Engineer: The target is a Clostridium phosphate acyltransferase, possibly just one domain of it, and the binder is a nanobody.

Target: MDLMKSLWEKAKSDKKKIVLAEGEEERNIEGCSKILKNELAHMILIGNKEKINETAKKLNVSIDRAEIIDPQTSEKVSTNTKEFYELRKHKGVTMEKAEQIVKDPIYFATMMVKMKDADGLVSG

Starting nanobody: QVQLVESGGGSVQAGGSLRLSCAASGNTFSVLTMGWFRQGPGKEREGVASIRRSGGKTYYTDSVKGRFTISQDNAKNTIYLQMNSLKPEDTAMYFCAGLDYPSDDPVGTGDFDYWGRGTQVTVSS

Folding the sequences together gives this model.
């Protein structure tokens, strides 16, 4: 029996949602395209949508089925900022600093997994 | 949930070098900043150096700039502190610390989320 084929069939039958924290990086866009082509996971790319699409076009790969979330403009920024601030204001964190922190792509992706908006995270 | 284990402390003469290591284990994916703090005899704990997991941006307190270097190996979930040109005033218990968000400023960071037990560094004159 081909163990690799069995693992791929299991992945295809129960696709996990994987977030790529540095979604603008060429390596991550290429990897995303391969995963989507093989139908192994649902993919989320964190970053600027225009930059990500331009890079995918330059690399001649498809990421059409990936979700792209820009932490700079995400609708969650306001709520995440307030929550972060309330948890840390006693440590001297300001609302302005909290906003900068929650917009950080690595932090944003980490929170998605923590809140179960994604099943796993790839960073770096 | 996150455990930090320091190693590499010891006794050296002034002018010598030591390299500290801190291995993180447990639920480490959310630890986005790590750093080193120290507490000398009769002194308050102070930040020494920090490093962001992603991008590797570093911060150093003024008294160690040019002598100490923080670095990381993310595959091993480990940070290091290379301490050169050691002075008796560097004598302290050195603690590894971790934080669940990106930070550049360990001086105001007595509020890190995770702490190791510390490793003693003693610099004799």
């Amino acid at each position: 029996m081909d163990l690799m084929k069995s693992l791929w069939e299991k992945a295809k039958s129960d696709k996990k949602k994987i977030v790529l924290a540095e979604g603008e990086e060429e390596r991550n866009i290429e990897g995303c395209s391969k995963i989507l082509k093989n139908e192994l996971a649902h993919m989320i790319l964190i970053g600027n949508k225009e930059k990500i699409n331009e890079t995918a076009k330059k690399l001649n790969v498809s990421i059409d089925r990936a979700e792209i979330i820009d932490p700079q403009t995400s609708e969650k920024v306001s709520t995440n900022t307030k929550e972060f601030y309330e948890l840390r204001k006693h440590k001297g964190v300001t609302m302005e600093k909290a906003e900068q922190i929650v917009k950080d792509p690595i932090y944003f992706a980490t929170m998605m997994v923590k809140m179960k908006d994604a099943d796993g995270l790839v960073s770096g | 949930q996150v455990q930090l284990v320091e190693s590499g402390g010891g006794s050296v003469q002034a002018g010598g070098s030591l390299r500290l290591s801190c291995a993180a284990s447990g639920n480490t994916f959310s630890v986005l900043t790590m750093g080193w703090f120290r507490q000398g005899p009769g002194k308050e704990r102070e930040g020494v150096a920090s490093i962001r997991r992603s991008g590797g941006k570093t911060y150093y307190t003024d008294s160690v700039k040019g002598r100490f270097t923080i670095s990381q190996d993310n595959a091993k979930n480990t940070i290091y502190l290379q301490m050169n040109s050691l002075k008796p005033e560097d004598t302290a218990m050195y603690f590894c610390a971790g934080l669940d968000y990106p930070s550049d400023d360990p001086v105001g960071t007595g509020d890190f989320d995770y702490w190791g037990r510390g490793t003693q560094v003693t610099v004799s004159s």

What site does it cover?

Analyst: A largely helical surface. Numbering sequentially along each chain, the nanobody's CDR1 loop rests on target I106, Y107, T110 and V113, and CDR2 also meets I106. CDR3 covers target F84, R88, K91, I101, D104 and Y107. All structures and binding changes here are computed predictions, not observations.

Engineer: Binder Y101, in CDR3, lies against target F84, R88, I101 and Y107. Would you expect Y101I to destabilise the complex?

Analyst: Yes, it is likely destabilised. The mutant has no reliable pose, but isoleucine probably cannot span what the ring covers. The starting design remains the template, the best so far, on which each mutant is built.

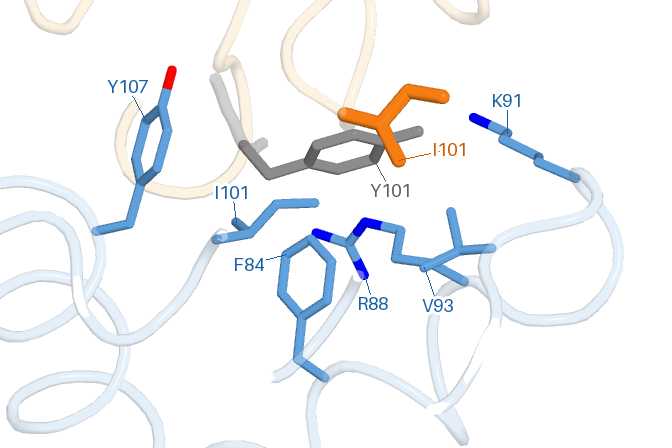
Y101I near target F84, R88, I101 and Y107, with the old side chain gray, the new one orange and target residues blue. Each close-up shows one of several predicted models, with close polar atoms joined by dashes; only those that persist from model to model count as bonds in the text.

Engineer: Binder S30 in CDR1 grazes target T110, while P102 in CDR3 rests on target I101, D104 and Y107. Is S30Y with P102N an improvement or a regression?

Analyst: A predicted improvement, and both substitutions enter the template. Y30 lies against target T110 and K114, N102 only brushes target I101, D104 and I106, and binder D113 gains a salt bridge to target R88. The ring may add useful packing, though this pair cannot apportion credit.

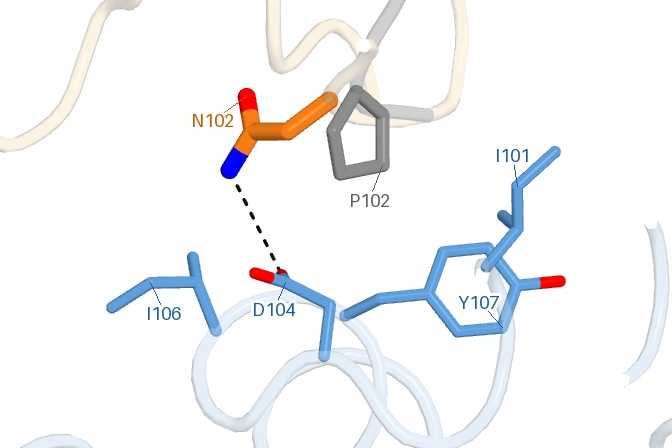
P102N beside target I101, D104, I106 and Y107.

Engineer: Binder L32 in CDR1 contacts target I106 and Y107, the latter shared with binder Y101. Does L32N with Y101W weaken or strengthen the grip?

Analyst: It weakens the predicted grip greatly. No dependable pose emerges, so lost hydrophobic contact at 32 and crowding at 101 are only possibilities.

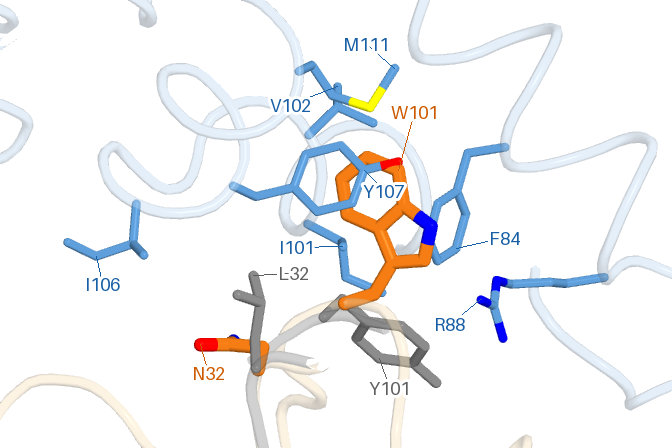
Y101W and L32N, laid onto the template's pose, near target F84, R88, I101, I106 and Y107.

Engineer: Y101D puts an acid where the ring meets target R88 and its hydrophobic neighbours. Should I worry about binding?

Analyst: Yes, binding is predicted to worsen sharply. The aspartate cannot be placed with confidence; presumably any attraction to R88 fails to repay the lost ring.

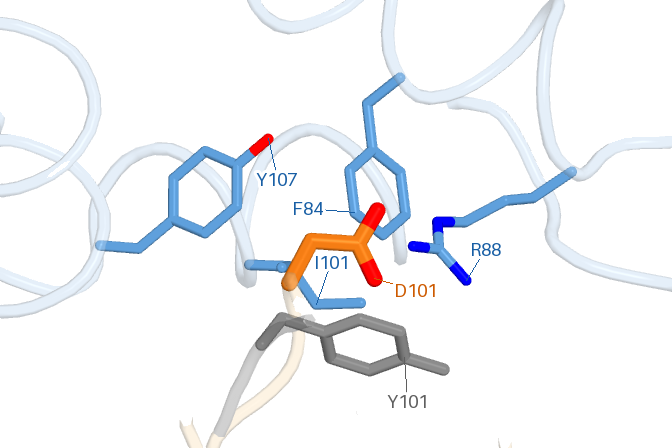
Y101D among target F84, R88, I101 and Y107.

Engineer: Binder G110 in CDR3 has no steady target contact. Is G110D an upgrade or a downgrade?

Analyst: A predicted upgrade, so it joins the template. D110 forms a salt bridge with target K97, apparently adding a charge pair without sacrificing an existing contact.

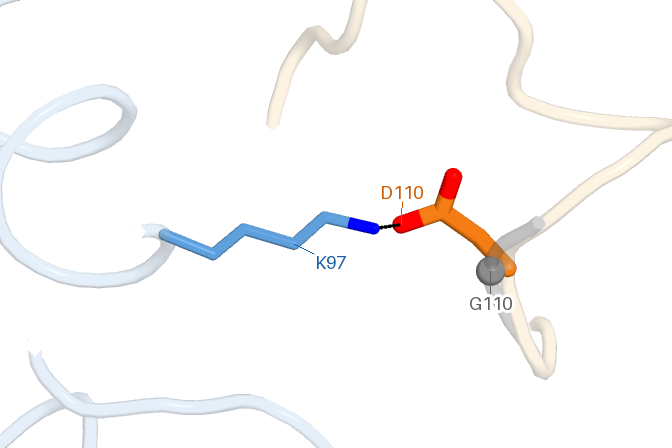
G110D beside target K97.

Engineer: Binder N102 brushes target I101, D104 and I106, and D113, also in CDR3, pairs with target R88 and K91. Would N102D with D113E destabilise the complex?

Analyst: Yes, likely severely, and the pose is uncertain. An acid at 102 could repel target D104, or the longer glutamate could misalign the salt bridges. Neither substitution is isolated.

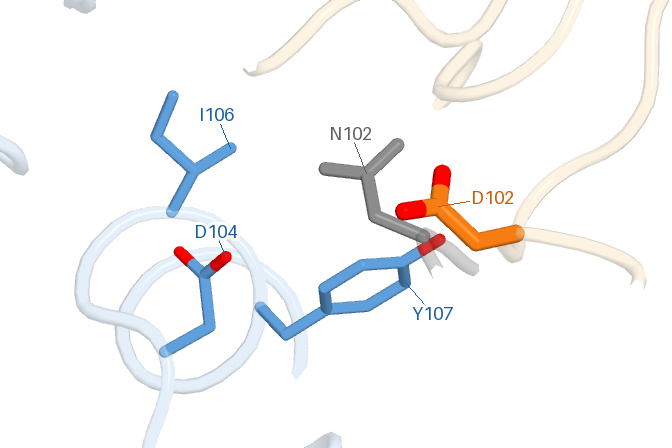
N102D near target D104, I106 and Y107.

Engineer: Y101L offers target F84, R88, I101 and Y107 a leucine in place of the ring. Improvement or regression?

Analyst: A large predicted regression, without a trustworthy pose. As with isoleucine, hydrophobicity alone seems insufficient.

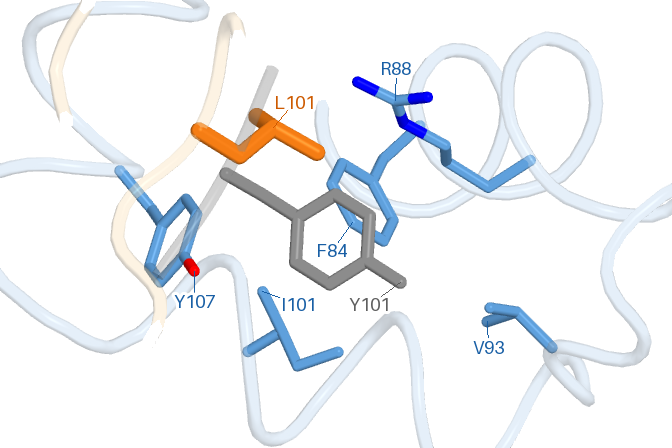
Y101L among target F84, R88, I101 and Y107.

Engineer: Y101F keeps the ring at that patch but drops the hydroxyl, and D111N neutralises a CDR3 residue resting on target K91. Together, do they weaken or strengthen the grip?

Analyst: They are expected to weaken it greatly. The new contacts are unresolved, and the missing hydroxyl, the missing charge or both could be responsible.

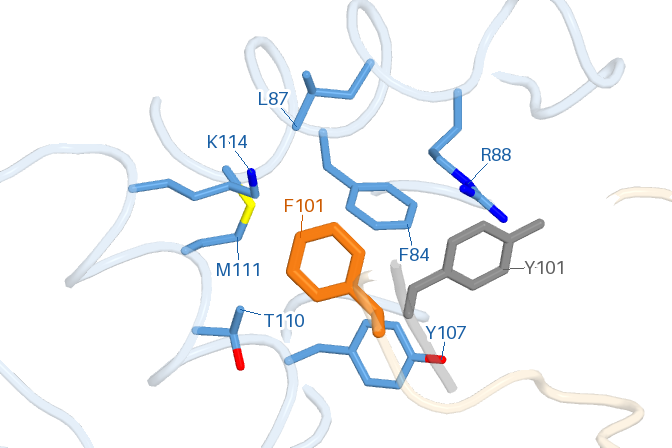
Y101F near target F84, R88, Y107 and M111.

Engineer: Binder S54 in CDR2 touches target I106 and hydrogen bonds to the backbone of target G124. Binder T109 in CDR3 skims target K97. Should I worry about S54K with T109V?

Analyst: Yes, predicted binding is much worse. K54 lies against target I106 and S123 without the hydrogen bond, V109 makes no lasting contact, and binder D110 loses its bridge to K97. Those polar losses plausibly explain it, though neither substitution can be singled out.

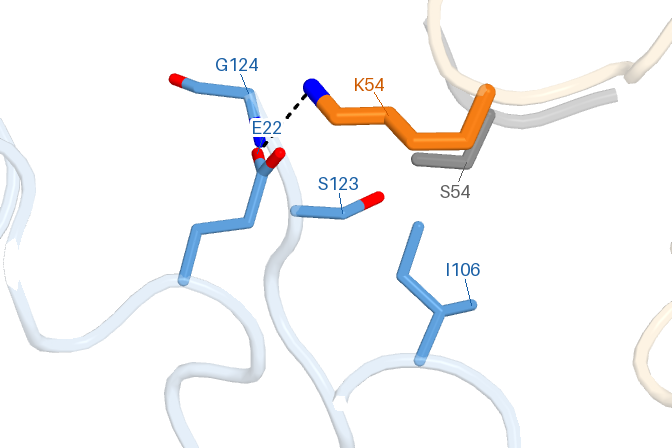
S54K near target E22, I106, S123 and G124.

Engineer: Take that same serine, beside target I106 and G124. Is S54D alone an upgrade or a downgrade?

Analyst: A steep predicted downgrade, with no settled pose. A carboxylate cannot donate a hydrogen bond as serine can, and nearby target E22 may repel it.

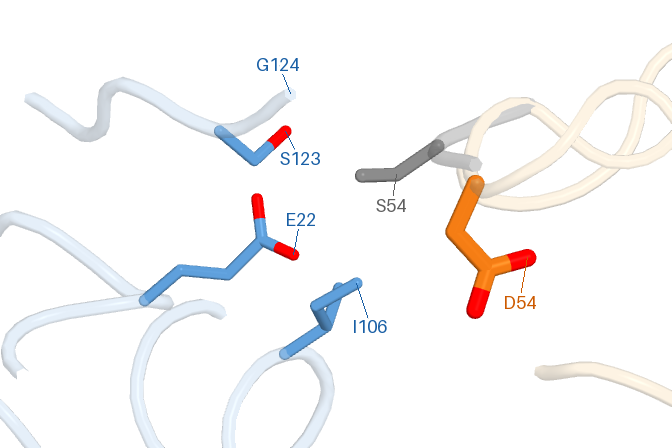
S54D near target E22, I106, S123 and G124.

Engineer: Y101W by itself enlarges the ring contacting target F84, R88, I101 and Y107. Would you expect it to destabilise the complex?

Analyst: Yes, it is likely much less stable, even with binder L32 intact. The tryptophan's placement is unclear, but the patch seems to need tyrosine's particular shape or hydroxyl beyond simple aromaticity.

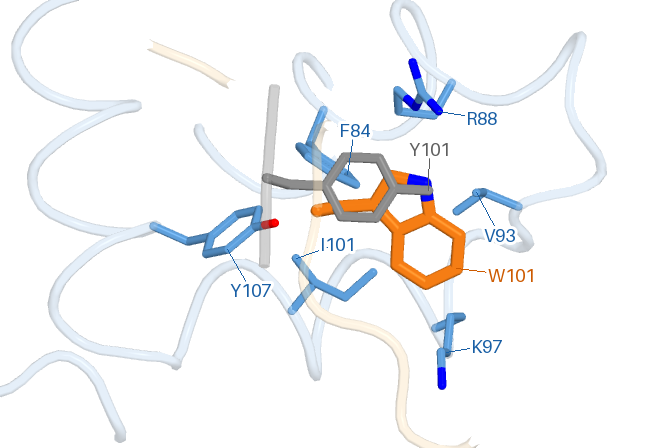
Y101W among target F84, R88, I101 and Y107.

Engineer: Binder Y30 rests on target T110 and K114. Is the reversion Y30S an improvement or a regression?

Analyst: A predicted regression. Serine only grazes T110 and loses K114. This isolates position 30 from the earlier pair and suggests that the tyrosine's packing contributes in its own right.

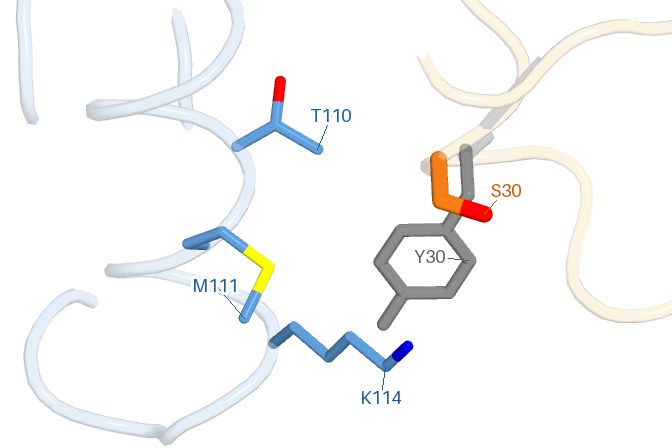
Y30S near target T110, M111 and K114.

Engineer: Does Y30I, replacing that ring on target T110 and K114 with a branched chain, weaken or strengthen the grip?

Analyst: It greatly weakens the modelled grip. Isoleucine keeps T110 but misses K114, while binder D100 gains a salt bridge to target R88. Reaching K114 may matter, but the contacts don't explain why isoleucine fares worse than serine.

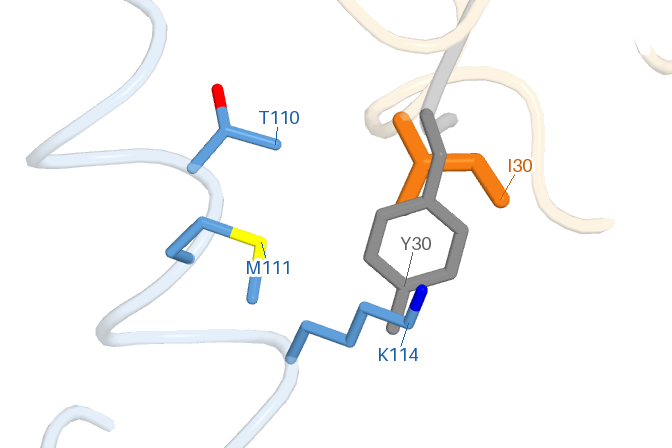
Y30I near target T110, M111 and K114.

Engineer: Binder L32 sits on target I106 and Y107, and binder D110 pairs with target K97. Should I worry that L32Q with D110I might wreck binding?

Analyst: Yes, binding is predicted to fall steeply. Q32 keeps I106 and hydrogen bonds to target T110 but loses Y107, and the K97 bridge disappears. Binder S54 also leaves I106, while binder F112 gains a backbone hydrogen bond to target K91. The new bonds apparently cannot offset the combined losses.

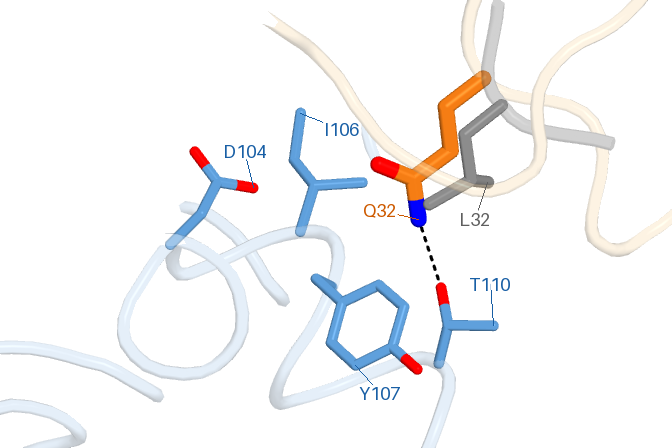
L32Q near target D104, I106, Y107 and T110.

Engineer: Binder N102 makes only glancing contact with target I101, D104 and I106. Is N102Y an upgrade or a downgrade?

Analyst: A large predicted downgrade. With no reliable pose, I can only infer that the ring is too bulky. Light contact need not mean spare room.

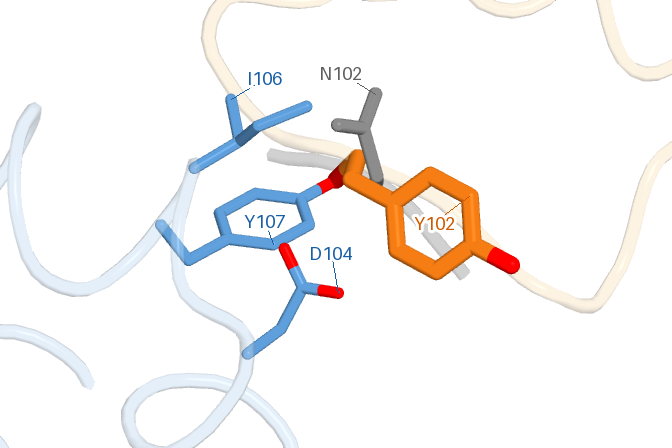
N102Y beside target D104, I106 and Y107.

Engineer: Binder F29 in CDR1 spans target T110, V113 and L121. Would F29V destabilise the complex?

Analyst: Yes, likely by a lot. Valine retains only L121, and binder S54 loses its hydrogen bond to target G124, although binder D100 gains a bridge to target R88. The broad ring probably anchors this side of the interface.

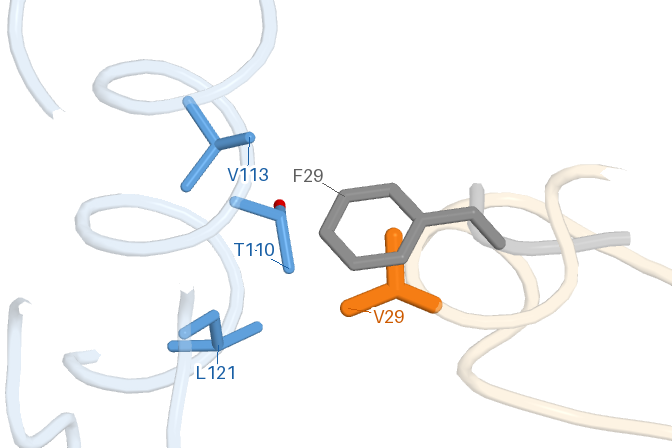
F29V beside target T110, V113 and L121.

Engineer: In the template, binder D100 in CDR3 just brushes target R88 and Y107. Is D100E an improvement or a regression?

Analyst: A predicted improvement, and it is carried into the template. E100 makes a salt bridge with R88. The extra methylene probably lets the acid reach the arginine without disturbing other contacts.

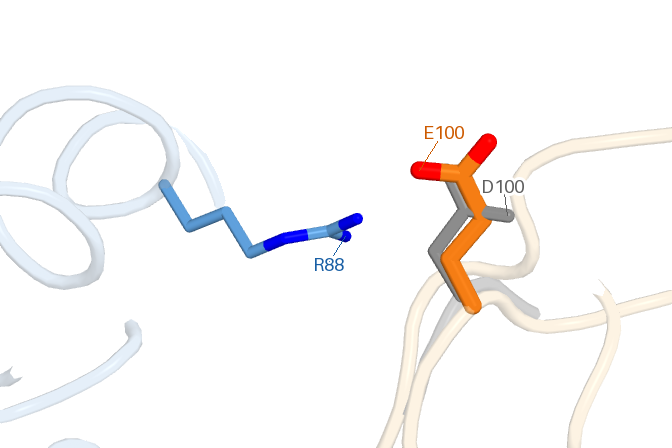
D100E beside target R88.

Engineer: Binder S103 in CDR3 lightly touches target K97. Does S103D weaken or strengthen the grip?

Analyst: It is predicted to weaken it greatly. D103 bridges to K97, but binder D110 loses that partner, binder E100 loses its bridge to target R88, and binder F29 leaves target T110. The new acid may compete for an occupied lysine and shift the nanobody.

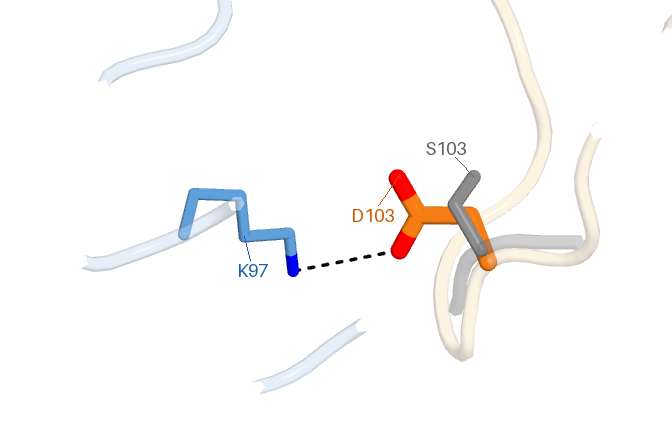
S103D beside target K97.

Engineer: Which design is best overall?

Analyst: The template carrying S30Y, D100E, P102N and G110D, which is predicted to bind far better than the start and has a confidently modelled interface.

Final nanobody: QVQLVESGGGSVQAGGSLRLSCAASGNTFYVLTMGWFRQGPGKEREGVASIRRSGGKTYYTDSVKGRFTISQDNAKNTIYLQMNSLKPEDTAMYFCAGLEYNSDDPVGTDDFDYWGRGTQVTVSS

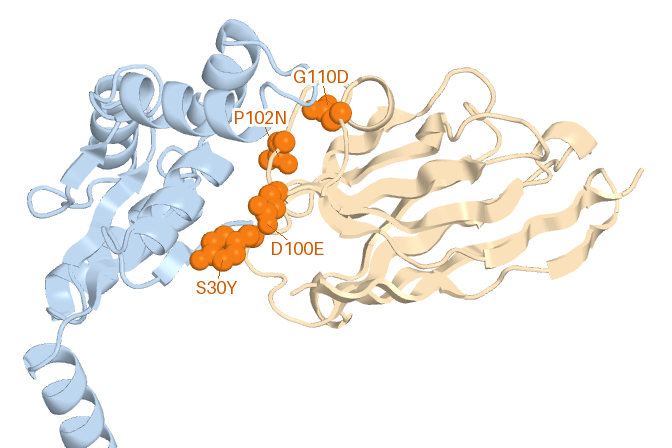
The whole final complex, with the target pale blue, the binder pale orange and side chains that differ from the start as orange spheres.

Engineer: What does this target want from a binder?

Analyst: The predictions favor aromatic and hydrophobic packing flanked by well-placed acids. Binder Y101 covers target F84, R88, I101 and Y107, and no replacement tried matches it. In CDR1 they favor rings, with F29 on target T110, V113 and L121 and Y30 reaching target K114. Binder L32 covers target I106 and Y107, though its replacements come only in pairs.

CDR3 acids meet the target's basic residues: binder E100 pairs with R88, D110 with K97, and D113 with R88 and K91, while D111 rests against K91. Small neutral polar residues complete the final model, with hydrogen bonds from binder S54, N102 and T109 to the target's G124 backbone, D104 and K97 respectively.

The predictions disfavor shrinking the rings, enlarging binder positions 101 or 102, charging position 54, and adding an acid that competes for target K97. A new contact seems to help most when the existing ones survive.